Designing a minibinder for a short-chain dehydrogenase/reductase

The target is a short-chain dehydrogenase/reductase from Bacteroidota, possibly a single domain of the protein. The site consists of a beta strand and the helices and loops around it.

Target sequence: MDLVKEQSVQEAIEAVVAHFGQIDVIVNNAGYGQMGTLEKISDAEIRASFDVNVFGLAHVIRKAMPYLRKQKSGHIINISSIAGYTANFPFWGIYSATKFAVTAFTEALAADIKSFGIKATVVHPGYFKTNFLKKGSIAVPANPIVEYTEARQIQEAHLREIDENQAGDPIKAANAMIKISEVMDPPLHLFLGQDAYDIAYKKMEQVKTDLEAWKDVTVSTAL

The starting binder has 83 residues: GSDVLEFLDAFANALPPGKPLWTVRAFYDPETGSLTIIIARPKNEEAFEEAVEEAEKEKKELEESDDDELPESYAVAVVVRRR

Every verdict on binding here comes from a prediction, and the structures too are computed rather than measured.

The binder's second strand pairs with the target's backbone from D24 to N29. Its first helix lies against the target helix spanning P170 to I178, while its first strand faces target A12, V16 and F20. All substitutions are in the binder, and each mutant is built on, and compared with, the best design so far.

The first mutant changes R to K at position 41 and D to G at position 67. R41, on the second strand, forms a salt bridge with target D24, while loop residue D67 has no steady contact. The prediction is essentially unchanged, so the starting design stays. Lysine loses the bridge but keeps the packing and backbone hydrogen bond to D24, which apparently suffice.

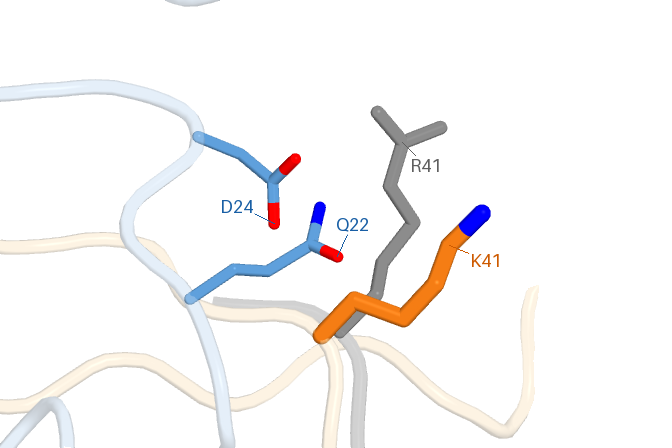
R to K at position 41 beside target Q22 and D24, with the old side chain gray, the new one orange and target residues blue. Throughout, dashed lines are the polar contacts of just the one model drawn; the text counts only contacts that most of the models share.

Next comes E to S at position 31, a loop site with no lasting target contact. The mutant comes out level in the prediction and is set aside. Serine finds no partner either.

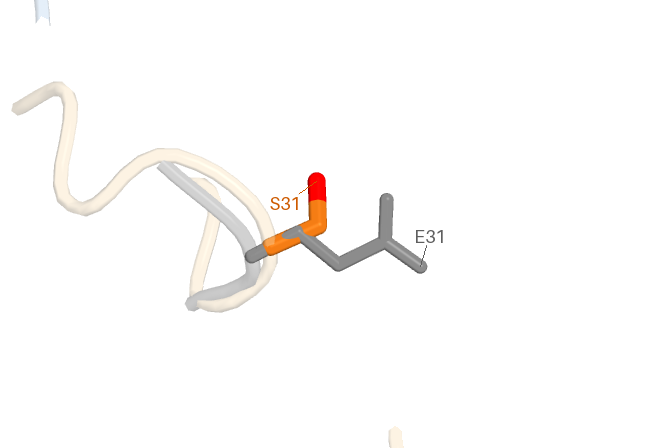
E to S at position 31, with no target residue close enough to draw.

The third mutant combines T to V at position 23, P to K at position 30 and E to K at position 31. Only T23, on the first strand, touches the target, at F20. The modelled interface improves, and all three are kept. Valine still meets F20, and binder W22 and K43 gain contacts with target D24 and F20, respectively. A methyl in place of a hydroxyl may suit the aromatic ring, although the loop lysines could also contribute.

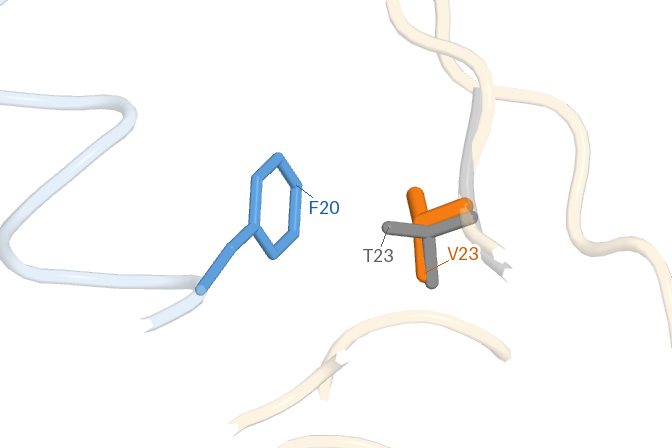
T to V at position 23, with target F20.

Another mutant carries Y to S at position 28, I to L at position 37 and R to P at position 41. These strand residues contact target L133, V27 and D24, respectively. The modelled interaction gets much weaker, and the mutant is dropped. Serine hydrogen bonds to target K134 and leucine retains V27, but proline loses the backbone bond to D24. Its missing amide hydrogen is one plausible cause.

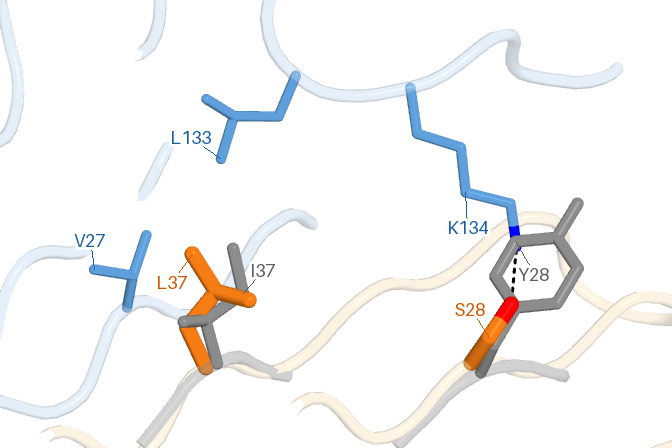
I to L at position 37 and Y to S at position 28, with target V27, L133 and K134.

R to L at position 41 alters only the residue whose backbone bonds to target D24. This is expected to reduce affinity, so arginine stays. Leucine preserves the bond and rests against D24. Since lysine is tolerated, a positive charge probably suits this acidic neighbor.

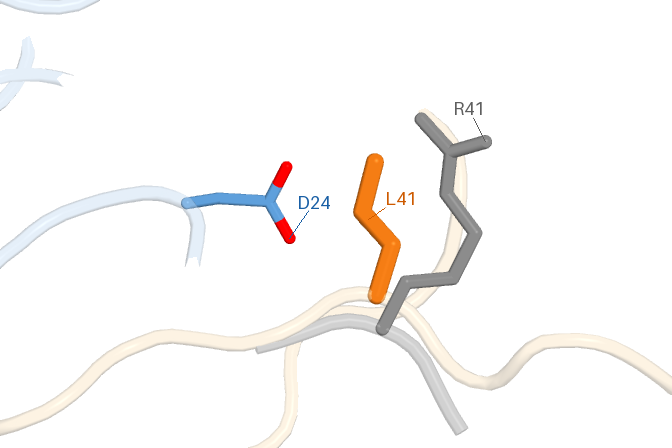
R to L at position 41, with target D24.

T to L at position 36 comes with S to T at position 73. T36, on the second strand, touches target M1 and V60, and S73, on the third, bonds to M1's backbone. The pair comes out ahead in the prediction and is carried forward. Those contacts persist, and T73 also packs against M1. Either substitution may help cover this nonpolar patch.

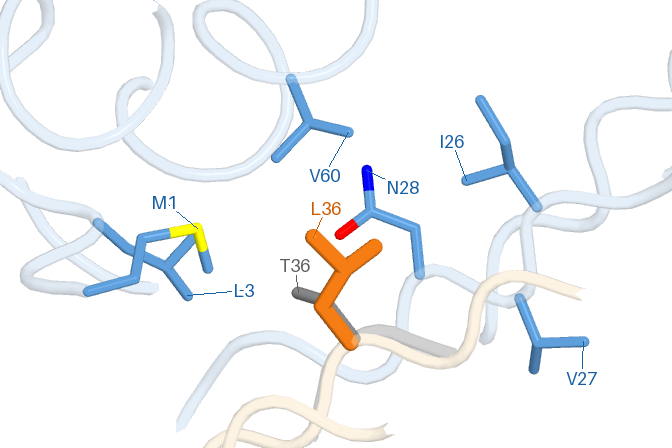
T to L at position 36, with target M1, L3, I26, V27, N28 and V60.

The next pair is F to D at position 11 and T to Y at position 73. F11, on the first helix, sits among target V27, A174, M177 and I178, while T73 contacts M1. The modelled interface deteriorates sharply, and neither is kept. The binder shifts, aspartate holds no steady contact, and tyrosine touches target M1 and D2 without the hydrogen bond. Replacing a well-packed ring with a charge is likely costly.

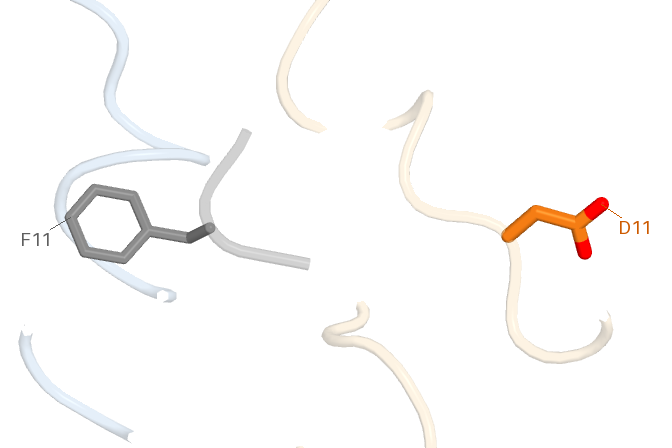
F to D at position 11, with the old binder laid onto the new pose and no target residue near enough to draw.

L to V at position 35 and I to F at position 37 alter residues paired with target N29 and V27. The mutant falls behind in the prediction and is discarded. The pairing survives and the new side chains reach target L133 and F132, but binder F11 loses V27 and M177. The added ring may crowd it.

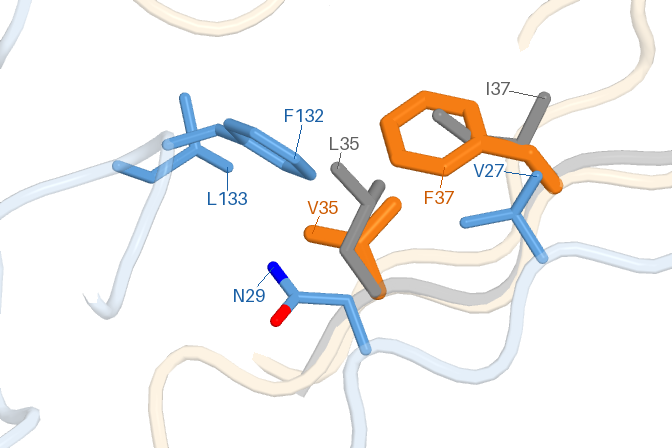
L to V at position 35 and I to F at position 37, with target V27, N29, F132 and L133.

L to E at position 21 changes a loop residue with no regular partner on the target. The modelled interaction gets much stronger, and glutamate is adopted. It has no steady partner either, so the contacts do not explain the gain.

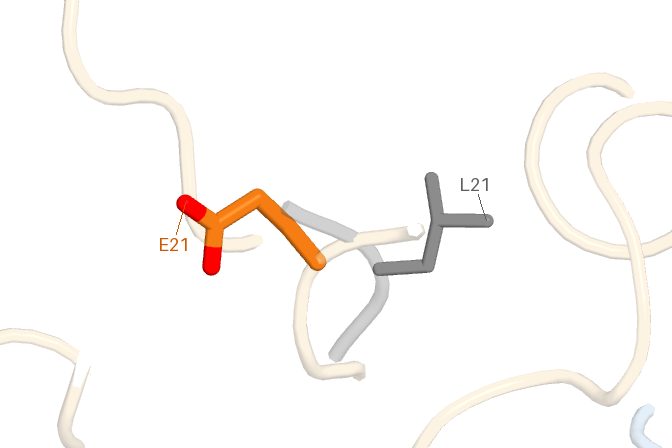
L to E at position 21, with no target residue in drawing range.

K to T at position 31 replaces a loop lysine that grazes target S137. Predicted binding hardly moves, and lysine stays. The new backbone hydrogen bond to S137 seems to add little.

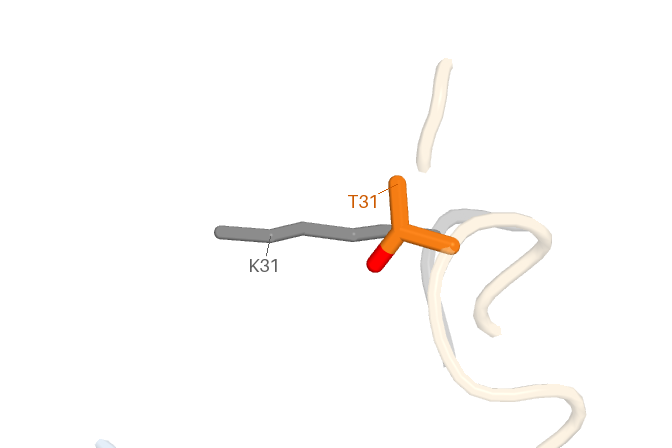
K to T at position 31, with no target residue near enough to show.

P to Y at position 20 accompanies E to L at position 54. Loop residue P20 has no stable contact, and E54, on the second helix, only brushes target H19. Together they are expected to enhance affinity, and both are retained. Tyrosine finds no partner, but leucine settles against target F20, and binder R41 regains its salt bridge to D24. Better burial of F20 is a possible explanation.

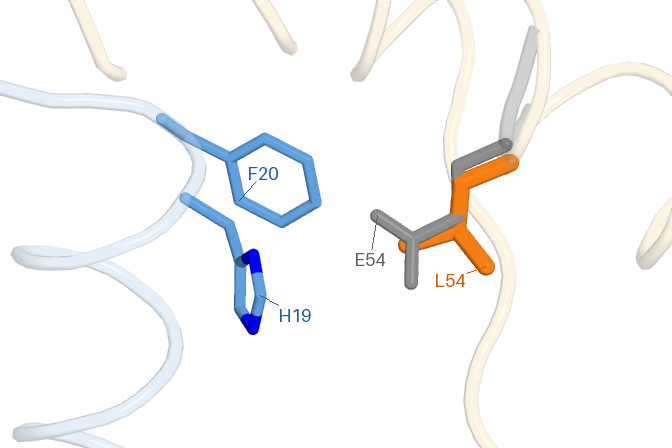
E to L at position 54, with target H19 and F20.

R to V at position 25 and I to P at position 37 replace strand residues touching target F20 and V27. The mutant comes out far behind in the prediction and is rejected. It cannot be placed reliably on the target, so its contacts are unknown. Proline may disrupt the strand pairing.

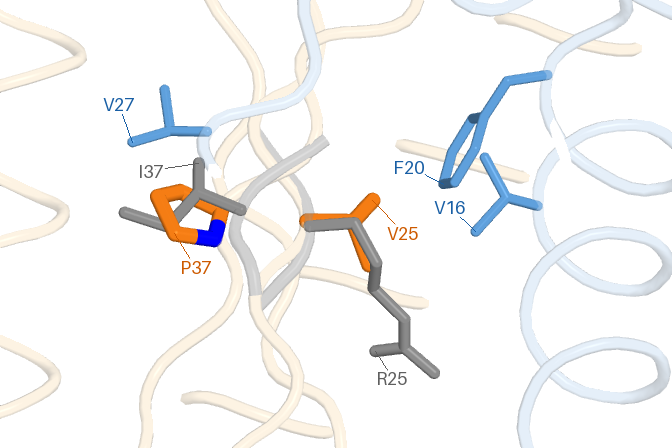
I to P at position 37 and R to V at position 25, with target V16, F20 and V27.

F to Y at position 7 adds a hydroxyl to a first-helix ring that touches target F132, L133, P170 and A174. Expected affinity is about the same, and phenylalanine remains. Tyrosine keeps only F132 and P170, suggesting that the other contacts are dispensable.

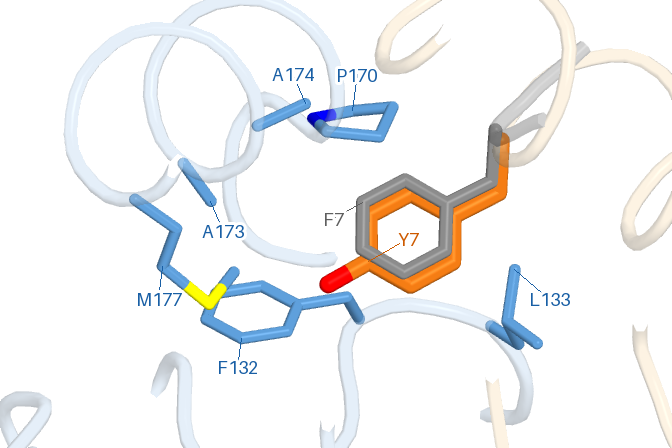
F to Y at position 7, with target F132, L133, P170, A173, A174 and M177.

F to Y at position 27 joins two reversions, K to P at position 30 and L to T at position 36. F27 lies against target M1, A12 and V16, K30 has no steady contact, and L36 meets M1 and V60. The modelled interface deteriorates greatly, so none is kept. The packing partners remain, and tyrosine adds a bond to A12's backbone. Burying two hydroxyls may cost more than that bond returns, though the proline could also matter.

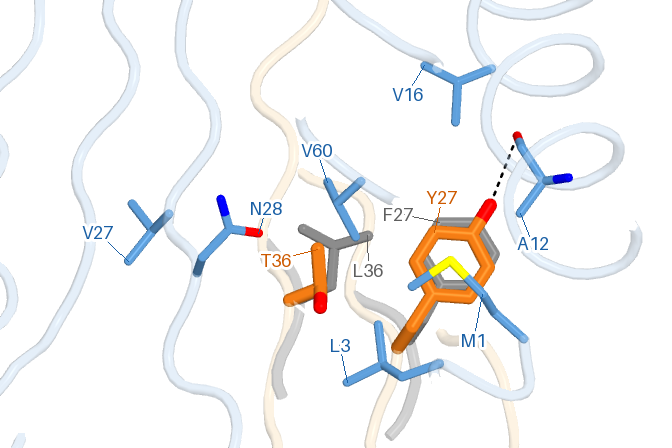
L to T at position 36 and F to Y at position 27, with target M1, L3, A12, V16, V27, N28 and V60.

I to Y at position 37 is paired with A to S at position 51, on the second helix. The old residues touch target V27 and F20, respectively. A large drop in affinity is predicted, and the pair is abandoned. Tyrosine keeps V27 and serine bonds to target H19, but binder F7 loses F132 and F11 loses V27. As with phenylalanine, a ring at 37 may displace the first helix.

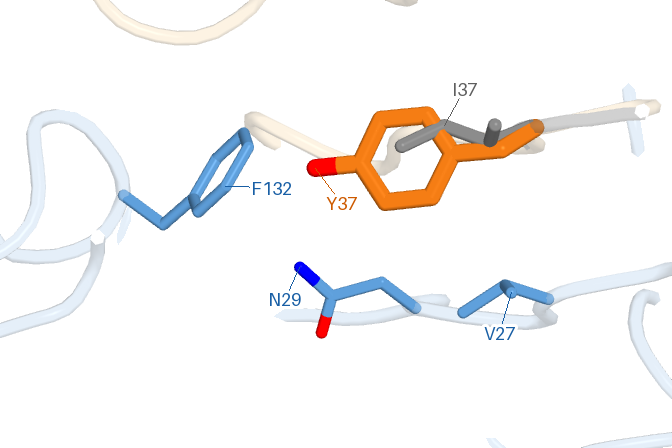
I to Y at position 37, with target V27, N29 and F132.

F to L at position 7 and Y to K at position 28 remove two rings that both touch target L133. The modelled interaction holds steady, and the best design so far stands. Leucine reaches only target P170 and lysine has no lasting contact, so this edge of the interface appears tolerant.

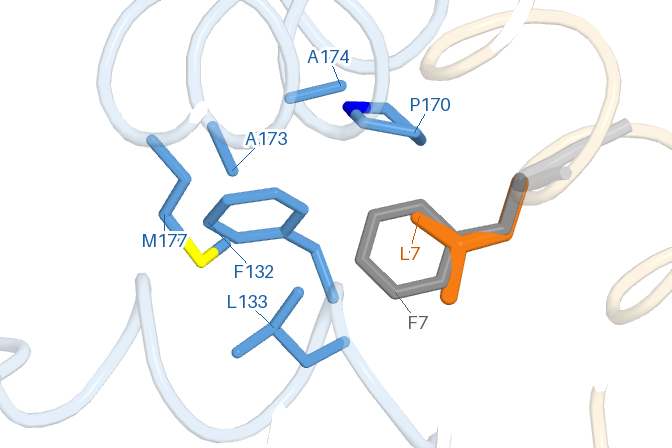
F to L at position 7, with target F132, L133, P170, A173, A174 and M177.

R to Y at position 25 changes a first-strand residue lying against target F20. The prediction is a near tie, and arginine stays. Tyrosine touches both V16 and F20 while binder A40 loses F20, perhaps an even trade.

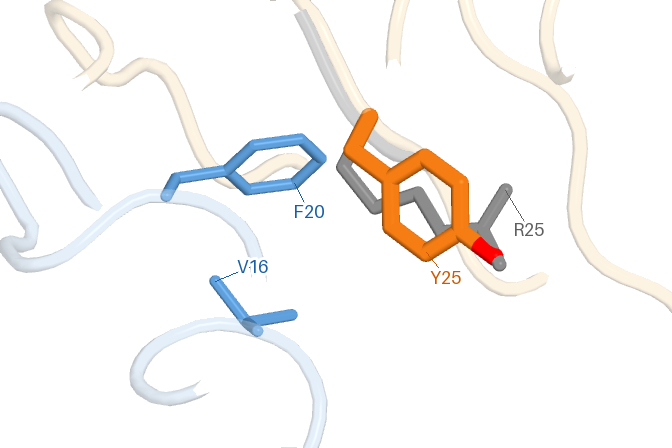
R to Y at position 25, with target V16 and F20.

L to H at position 35 and I to R at position 39 alter second-strand residues, the former paired with target N29 and the latter with D24 and V25. The modelled interaction becomes far weaker, and both are discarded. Histidine adds a hydrogen bond to N29 and arginine a salt bridge to target E182, but binder F11 loses M177. These polar groups probably disturb the nonpolar packing beside the first helix.

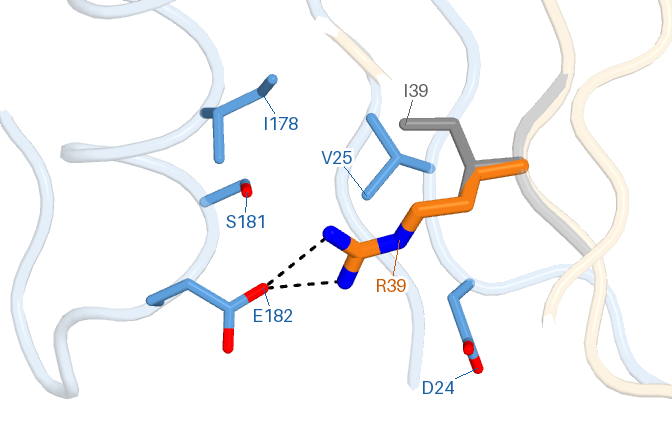
I to R at position 39, with target D24, V25, I178, S181 and E182.

The best design overall carries the new residues Y20, E21, V23, K30, K31, L36, L54 and T73. Its interface is modelled with confidence, and it comes out far ahead of the start in the prediction.

Final sequence: GSDVLEFLDAFANALPPGKYEWVVRAFYDKKTGSLLIIIARPKNEEAFEEAVELAEKEKKELEESDDDELPETYAVAVVVRRR

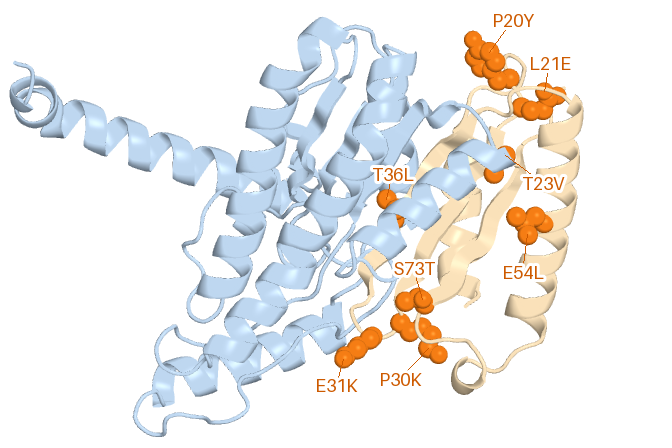
The final complex, with the target pale blue, the binder pale orange and side chains that differ from the start as orange spheres.

The predictions favor a binder whose strand from 35 to 41 pairs with the target's backbone, with nonpolar packing on both sides. One side uses aliphatic L35, I37 and I39, with F11 reaching the target helix. On the other, F27, L36 and T73 cover target M1, while V23 and L54 meet target F20. Position 41 prefers a positive charge near target D24, and glutamate is strongly favored over leucine at 21 for reasons the contacts leave open. Positions 7, 25 and 31 allow some variation.

The predictions argue against proline in the pairing strand, aromatic rings at 37, and polar or charged replacements at 11, 27, 35, 36 and 39, even when these add hydrogen bonds. Those warnings come from mutants with several substitutions, so the share of each remains an inference.